The Antitoxin Xre/MbcA/ParS-like toxin-binding domain-containing protein from Roseobacteraceae posed a problem of mixed chemistry. Its site combined aromatic and aliphatic side chains on helices, a proline-containing loop with hydrogen-bonding groups, and an acidic edge. A partner had to cover the nonpolar surface while accommodating the polar groups beside it.

Target sequence: MTEAGDVYPLPTDIATRLSELGMTGAAHTESVKFVYSLRKWTGDTDAAFEWFSELPLPSFGGRTAADLVREGRVDAVKGYIERVATGGFA

Starting binder, a 92-residue minibinder: SLSEKEIERLIISIYSERIAEEFAKNLEAAERAFEELYEVLLNFPKEEGLKIFRFAFPNILAEMEARGYDPKKYGKDVIRFYEEVEKRIKER

This is the structural model for those sequences.
């Protein structure tokens, strides 16, 4: 199946797991991109999802990035991370 | 008592907040805060310390952004400090 021209689009596992968390629409689209960018630091998808969904952010009362996305506030935290992941400060 | 994961999360939380706060003072203070994190991570096996440090970096960036730091002004320095400490951990 996979060798016959089937392609697994990056980041399919992330998209599925975010849908299981109830994310839809623009929040889902933004979260897929954000979690994928975290892989630069965490090394793999499971670790990136662990950071996104479990790691508390002190400046937001211990909310996770996932919590901020659900609240429509992820723009407060994702800009630097995405810029550094793409080399935007070089 | 705290599990190892809870200890690692606490380290990340404390030092990401500390590093972001020290950038408001000056670059030398921020660099020293990175050094303090490095010293704490010496208490872990090399590969685990490296993982904790790499997890801390996006948390550091998030804390700096929450404080309104201009990425054009501070981005090169925070990346340089990260890369210097990461290299030291990797070369242990």
């Amino acid at each position: 199946m996979t060798e016959a021209g089937d392609v697994y689009p990056l980041p399919t596992d992330i998209a599925t797991r975010l849908s299981e968390l109830g994310m839809t629409g623009a929040a889902h689209t933004e979260s897929v991109k954000f979690v994928y960018s975290l892989r630069k630091w965490t090394g793999d998808t499971d670790a990136a999802f662990e950071w996104f969904s479990e790691l508390p952010l002190p400046s937001f009362g211990g909310r996770t990035a996932a919590d901020l996305v659900r609240e429509g506030r992820v723009d407060a935290v994702k800009g630097y991370i995405e810029r550094v992941a793409t080399g935007g400060f070089a | 008592s705290l599990s190892e994961k809870e200890i690692e999360r606490l380290i990340i939380s404390i030092y990401s907040e500390r590093i972001a706060e020290e950038f408001a003072k000056n670059l030398e203070a921020a660099e020293r805060a990175f050094e303090e994190l490095y010293e704490v991570l010496l208490n872990f096996p090399k590969e685990e310390g490296l993982k904790i440090f790499r997890f801390a970096f996006p948390n550091i960036l998030a804390e700096m952004e929450a404080r309104g730091y201009d990425p054009k002004k501070y981005g090169k320095d925070v990346i340089r400090f990260y890369e210097e400490v990461e290299k030291r951990i990797k070369e242990r």

The starting binder laid its third helix across the target's Trp41, Trp51 and Tyr80, with its first and fourth helices making flanking contacts. Nothing was measured in a laboratory: all structures and effects on binding were computed. Each round mutated the current lead, the best design up to that point, and was compared with it.

## Round 1: S13V and N59S

Bearing the S13V and N59S mutations, the binder was predicted to bind the target more strongly. In helix 1, Ser13 had only grazed the target's Pro58, whereas valine packed against the target's Pro56 and Pro58, a nonpolar match for their rings. In helix 3, Asn59 had rested on the target's Trp51 and Leu55 and hydrogen-bonded to its Pro56 backbone; the shorter serine bonded to Trp51 instead. Either change could have supplied the gain, and both entered the current lead.

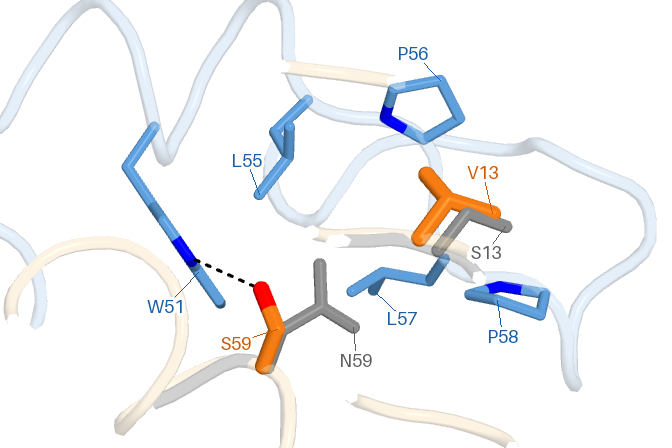
S13V and N59S near the target's Trp51, Leu55, Pro56 and Pro58, with old side chains in gray, new ones in orange and target residues in blue. These views use one predicted model apiece and draw its polar contacts as dashes; the discussion ignores those that don't recur across predictions.

## Round 2: Y74L

For this binder, Y74L was predicted to hinder binding. Tyrosine and leucine alike made only glancing contact from helix 4 with the target's Tyr80, and the binder's Pro71 gained contact with the target's Arg83. These contacts did not explain the loss, though the tyrosine may have supported the binder's own fold. It was retained.

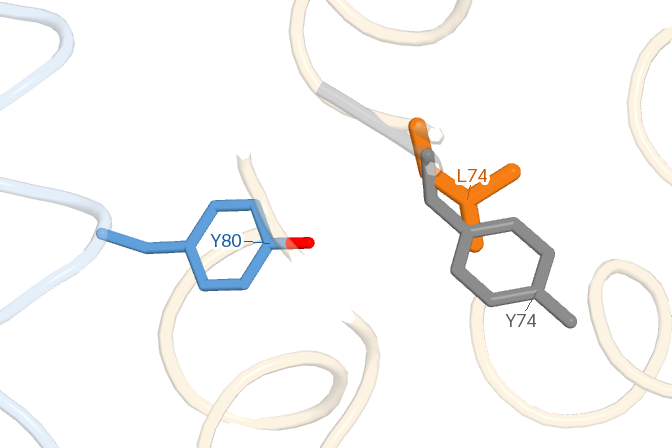
Y74L beside the target's Tyr80.

## Round 3: F57N and L61T

For binding to the target, F57N with L61T was computed to be very harmful. Asn57 still met the target's Trp41, but with a small amide in place of an aromatic ring. Leu61 had packed among the target's Trp41, Tyr80, Ile81 and Val84; threonine kept only Tyr80 and added Phe89. The pose shifted, rearranging other contacts along helices 3 and 4. Smaller, more polar side chains probably suited this hydrophobic patch poorly, although their separate effects were unresolved. Neither was kept.

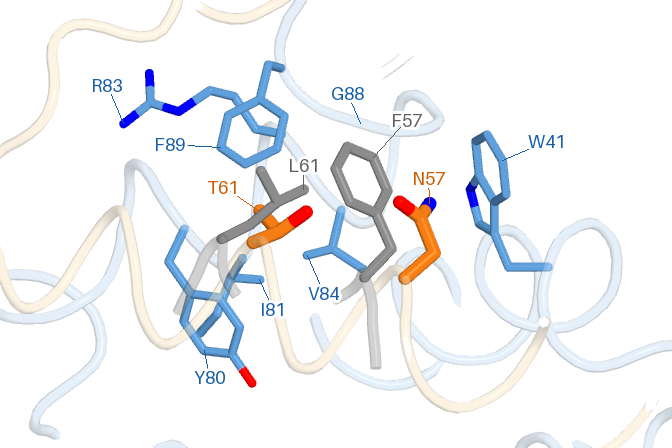
F57N and L61T with the target's Trp41, Tyr80, Ile81, Val84 and Phe89.

## Round 4: E65A

With E65A, the binder was expected to hold the target more tightly. Glu65, in helix 3, had packed against the target's Ala76, Val77, Gly79 and Tyr80 and hydrogen-bonded to the backbone of the last two. Alanine touched only Tyr80, and peripheral contacts came and went. The lost bonds may not have repaid the cost of stripping water from a carboxylate, and alanine also favors helices. E65A joined the current lead.

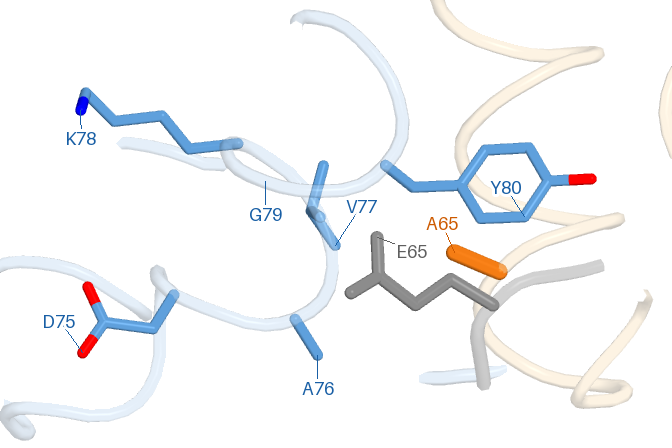
E65A against the target's Ala76, Val77, Gly79 and Tyr80.

## Round 5: P71Q

P71Q was modelled as binding-neutral. Glutamine packed from helix 4 against the target's Tyr80 and Arg83, just as proline had, suggesting that this contact did not require a rigid ring. The current lead kept Pro71.

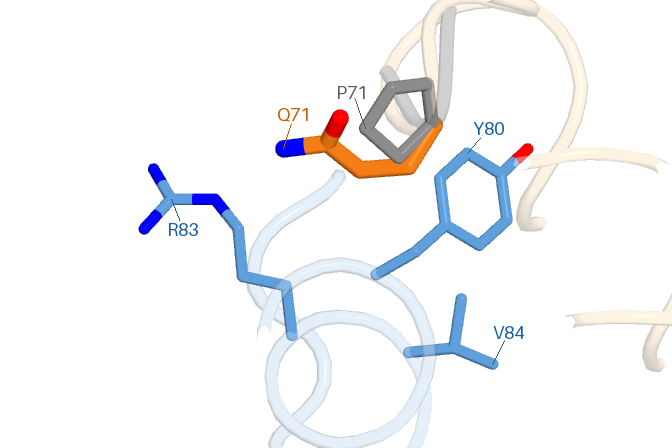
P71Q beside the target's Tyr80 and Arg83.

## Round 6: F55L

For predicted binding, F55L was beneficial. In helix 3, phenylalanine had contacted the target's Ala47, Glu50 and Trp51; leucine kept Ala47 and Trp51. The binder's Lys51 replaced its Arg9 as the salt-bridge partner of the target's Glu50. The binder's Ala62 and Lys72 reached the target's Leu57 and Gly88, respectively, while its Pro58 left the target's Leu38. The smaller hydrophobic side chain may have let the helix settle more favorably. F55L was carried forward.

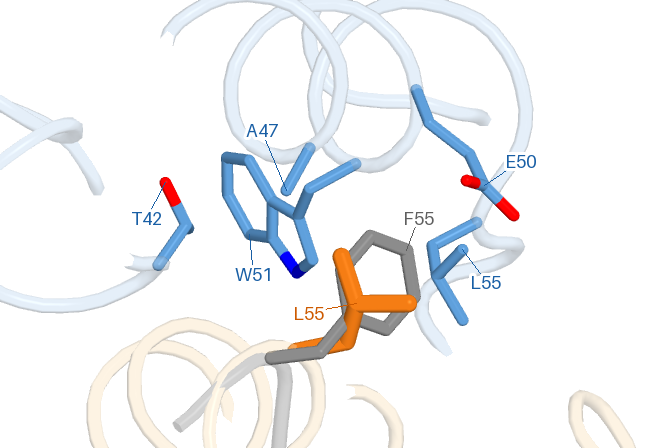
F55L near the target's Ala47, Glu50 and Trp51.

## Round 7: P71A

Carrying P71A, the binder was predicted to bind with essentially unchanged strength. Alanine preserved the packing against the target's Tyr80 and Arg83, although the binder's Lys72 lost touch with the target's Gly88. Together with the glutamine result, this suggested a permissive position. The mutation was not adopted.

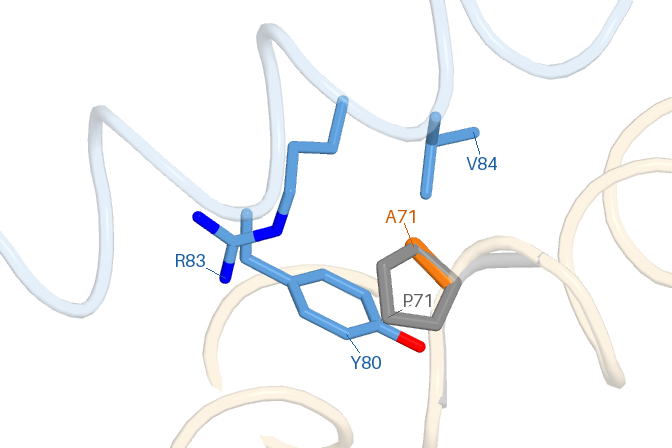
P71A beside the target's Tyr80 and Arg83.

## Round 8: L55I and A65P

Together, L55I and A65P hindered binding in the prediction. Isoleucine kept the target's Ala47 and Trp51 and added the target's Leu55, while proline added the target's Ala76 to Tyr80. Among other changes, the binder's Lys5 lost its salt bridge to the target's Glu54, and its Ala66 left the target's Phe60. Proline lacks the amide hydrogen needed within a helix, and β-branched isoleucine is less helix-friendly than leucine, so either might have disturbed helix 3. Both were discarded.

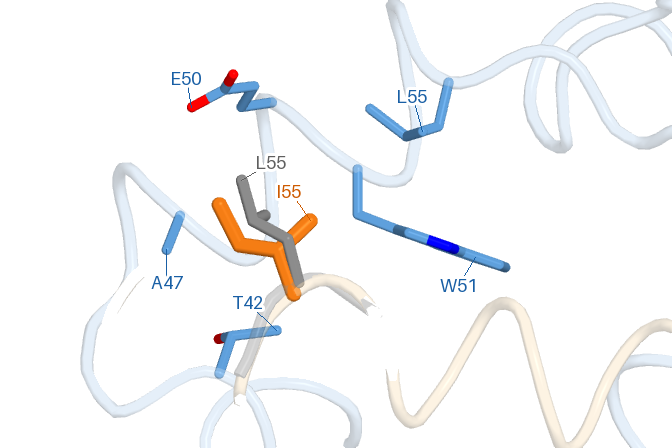
L55I near the target's Ala47, Trp51 and Leu55.

## Round 9: A65W

For binding to the target, A65W was predicted to be harmful. Where alanine had touched only the target's Tyr80, tryptophan also reached Phe60, Ala76 and Val77. However, the binder's Ala62 lost its packing against the target's Leu57 and Val77, and its Lys72 left the target's Gly88. The bulky indole probably propped the helix away from the surface. Ala65 stayed.

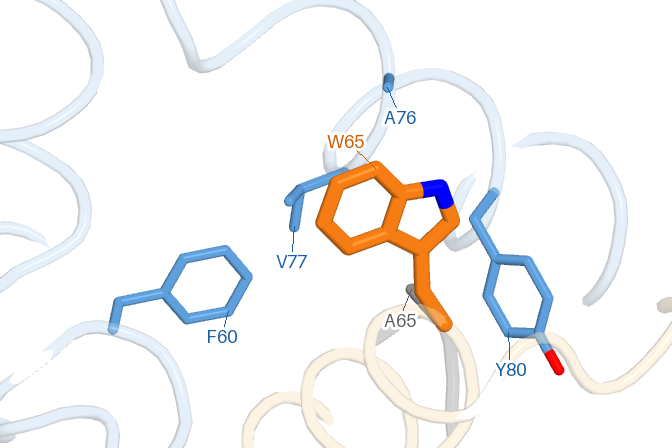
A65W among the target's Phe60, Ala76, Val77 and Tyr80.

## Round 10: L61M

With L61M in place, the binder's computed affinity was about the same. Methionine reproduced leucine's packing against the target's Tyr80, Ile81 and Val84 and extended to Trp41, while the binder's Tyr69 gained packing on the target's Tyr80. The patch apparently accepted another hydrophobic side chain of similar size without rewarding its longer reach. Leu61 remained.

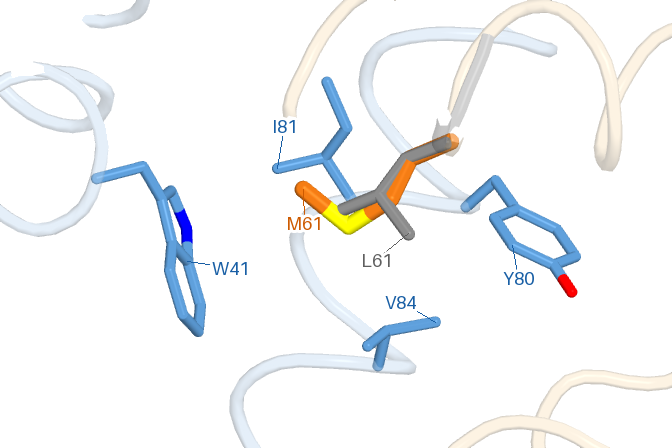
L61M among the target's Trp41, Tyr80, Ile81 and Val84.

## Round 11: K87E

For this binder, K87E was expected to be binding-neutral. Neither lysine nor glutamate at this helix 4 position made a lasting contact with the target, which probably explained the indifference to charge reversal. The current lead was unchanged.

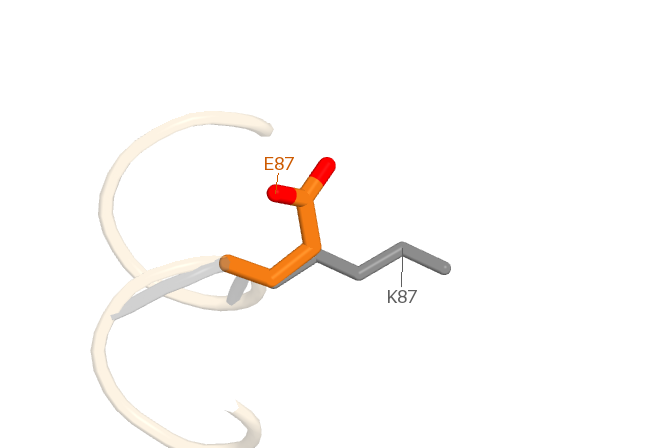
K87E, with no target residue close enough to be drawn.

## Round 12: E17S

For modelled binding, E17S was inconsequential. Glu17, in helix 1, had packed against the target's Pro58, which the shorter serine merely brushed. That contact seemed to contribute little, and the mutation was not kept.

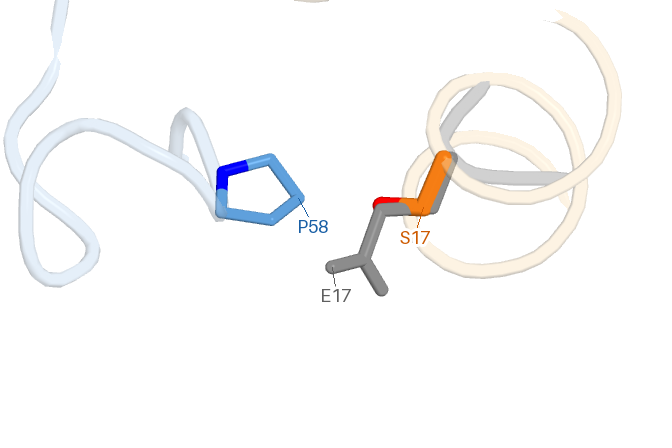
E17S beside the target's Pro58.

## Round 13: P58M

Bearing P58M, the binder was predicted to bind about as strongly as before. Its Pro58, in helix 3, had packed against the target's Trp51; methionine reached both Trp51 and Trp41. The binder's Arg54 also gained contact with the target's Trp41, and its Leu55 with the target's Thr42. A flexible nonpolar chain appeared to suit these indole rings no better than the compact proline, which was retained.

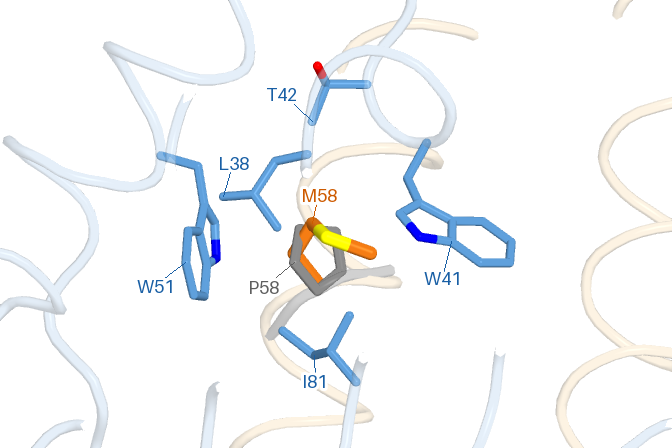
P58M near the target's Trp41, Thr42 and Trp51.

## Round 14: F57W and K72R

The pair F57W and K72R was computed to be binding-neutral. Tryptophan kept phenylalanine's contact with the target's Trp41 and added Val84, while arginine in helix 4 kept lysine's contact with the target's Gly88 and added Phe89. The binder's Ile79 lost contact with the target's Trp41. Both mutations conserved side-chain character, which may explain the tolerance, though opposing effects could have cancelled. Neither was adopted.

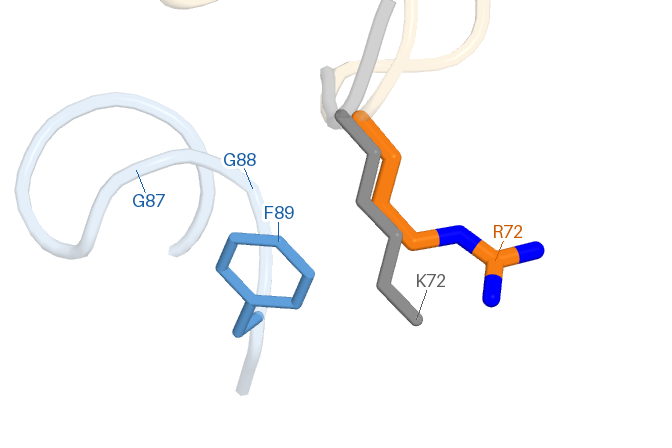
K72R beside the target's Gly87, Gly88 and Phe89.

## Round 15: E63R

For binding to the target, E63R was predicted to be severely harmful. Glu63, in helix 3, had packed against the target's Pro58 and hydrogen-bonded to both the backbone and side chain of the target's Ser59. With arginine, the binder could not be placed reliably. A carboxylate can accept hydrogen bonds from a backbone amide and a hydroxyl, whereas the bulkier guanidinium is a donor, so the mutation probably removed an anchor to this loop. Glu63 stayed.

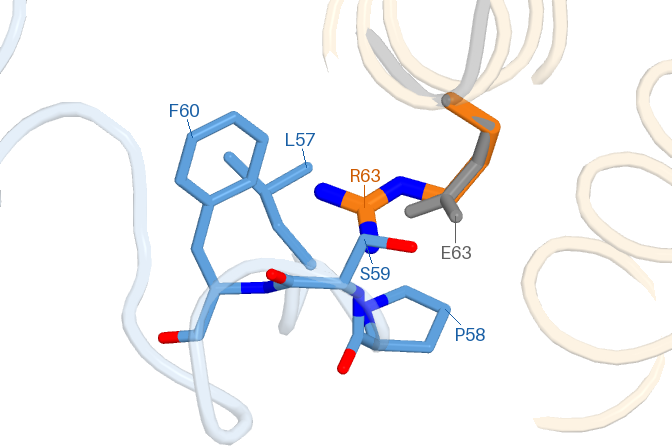
E63R near the target's Pro58, Ser59 and Phe60, with the variant laid onto the earlier design's pose.

## Round 16: E17L and K90E

With E17L and K90E, the binder's expected binding strength was essentially unchanged. Leucine packed against the target's Pro58 as glutamate had, and position 90, in helix 4, had no persistent target contact with either charge. Position 17 thus seemed to tolerate acidic, small polar and hydrophobic residues alike. Neither mutation was carried forward.

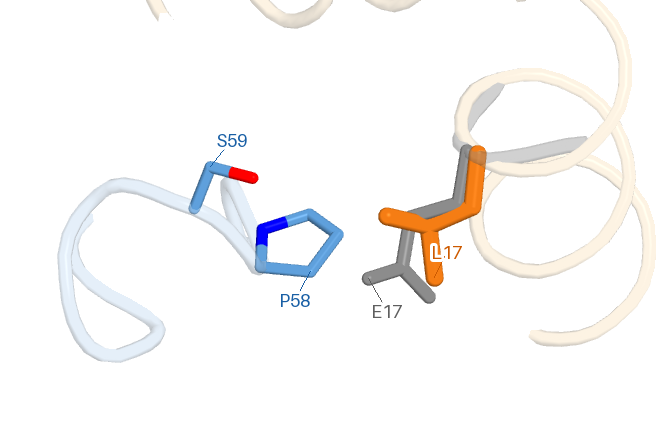
E17L beside the target's Pro58 and Ser59.

## Round 17: P58D

For this binder, P58D greatly hindered predicted binding. Proline had rested on the target's Trp51, but the aspartate variant yielded no dependable bound structure. Since methionine had been tolerated, loss of the ring itself was an unlikely cause. More plausibly, a carboxylate was too costly to bury among the target's nonpolar side chains. The current lead kept proline.

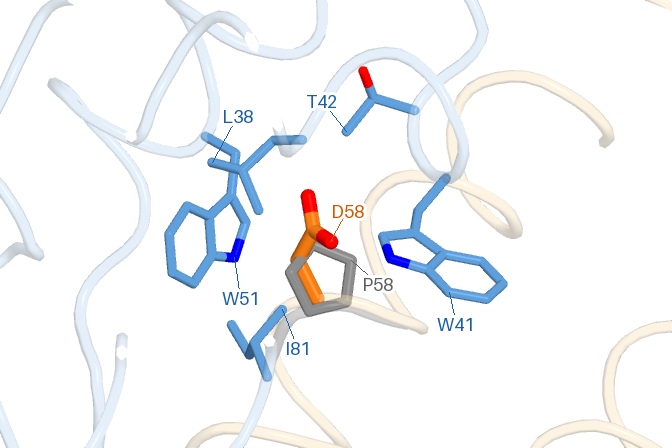
P58D near the target's Leu38, Trp41, Trp51 and Ile81, with the variant laid onto the earlier design's pose.

## Round 18: R54S and F57R

For computed binding, R54S with F57R was very harmful. In helix 3, Arg54 had packed against the target's Thr42 and Phe57 against its Trp41; neither replacement held a stable contact. The pose moved, breaking the salt bridges from the binder's Lys5 and Lys51 to the target's Glu54 and Glu50, and separating the binder's Glu17 from the target's Pro58. Losing the aromatic ring, the long arginine or both could have been responsible. The pair was discarded.

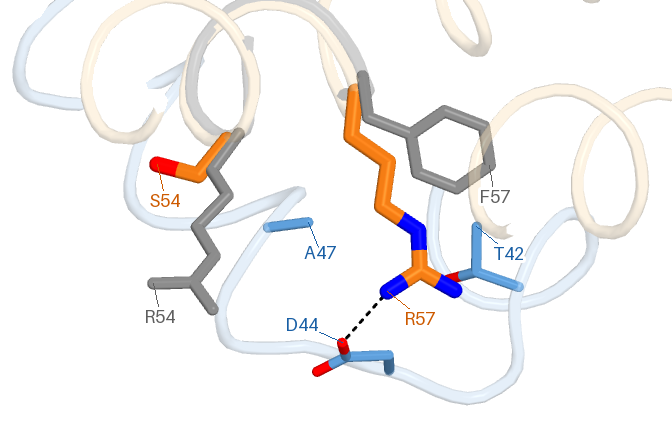
R54S and F57R near the target's Thr42, Asp44 and Ala47, with the old binder laid onto the new pose.

## Round 19: R54Q

Bearing R54Q, the binder was predicted to bind far less strongly. Arginine had packed against the target's Thr42, and with glutamine no trustworthy pose emerged. That modest contact did not explain so large a loss, although arginine's length or its charge near an acidic surface may have mattered. The result suggested that losing Arg54 could have accounted for much of the previous round's decline. Arg54 was retained.

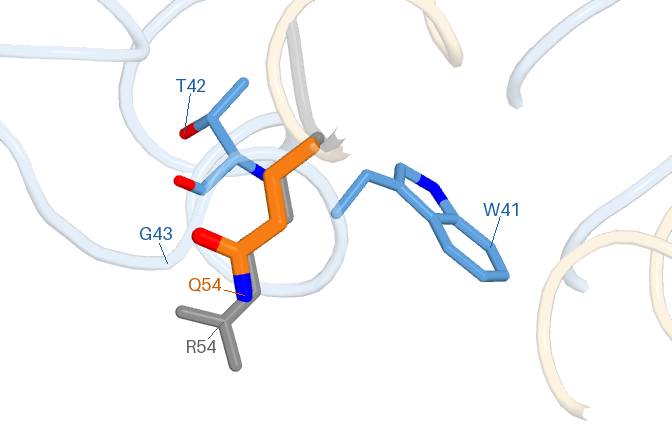
R54Q near the target's Trp41, Thr42 and Gly43, with the variant laid onto the earlier design's pose.

## The final design

The best design overall was the lead established in round 6, carrying S13V, F55L, N59S and E65A. It was predicted to bind far better than the starting binder, with a confidently modelled interface.

Final sequence: SLSEKEIERLIIVIYSERIAEEFAKNLEAAERAFEELYEVLLNFPKEEGLKIFRLAFPSILAEMAARGYDPKKYGKDVIRFYEEVEKRIKER

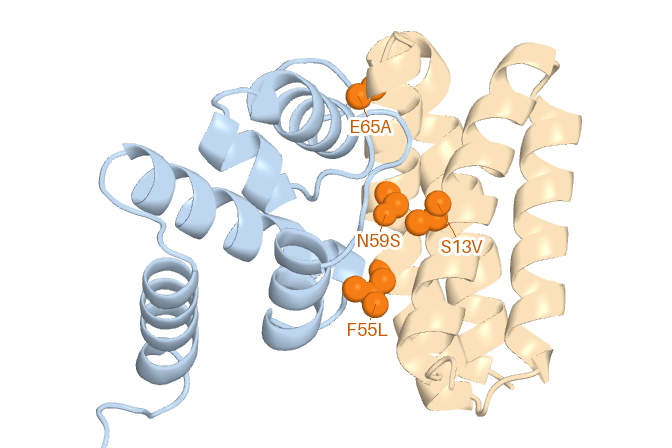
The whole final complex, with the target in pale blue, the binder in pale orange and side chains that differ from the start as orange spheres.

## What the target favored

The predictions favored a nonpolar face on the binder's helix 3: leucine at 55 against the target's Ala47 and Trp51, an aromatic at 57 against its Trp41, proline or methionine at 58 against its Trp51, and leucine or methionine at 61 against its Tyr80, Ile81 and Val84. Alanine was preferred at binder position 65, beside the target's Tyr80.

Around this core, the predictions favored keeping the binder's Glu63, bonded to the target's Ser59, and its Arg54 and Tyr74, whose roles were less clear. The binder's Val13 and Ser59 were favored as a pair, meeting the target's loop prolines and Trp51, respectively. Its Lys5, Arg9 and Lys51 complemented the target's Glu50 and Glu54 but were never varied. Binder positions 17, 71, 87 and 90 tolerated the changes tried.

The changes to avoid, on these predictions, were an acid at binder position 58, arginine at 63, glutamine at 54 and tryptophan at 65. Polar replacements at 57 and 61, isoleucine at 55 and proline at 65 were suspect, although they appeared only in paired mutations. Overall, the predictions favored side chains matched to the local space and polarity over those that simply touched more of the target.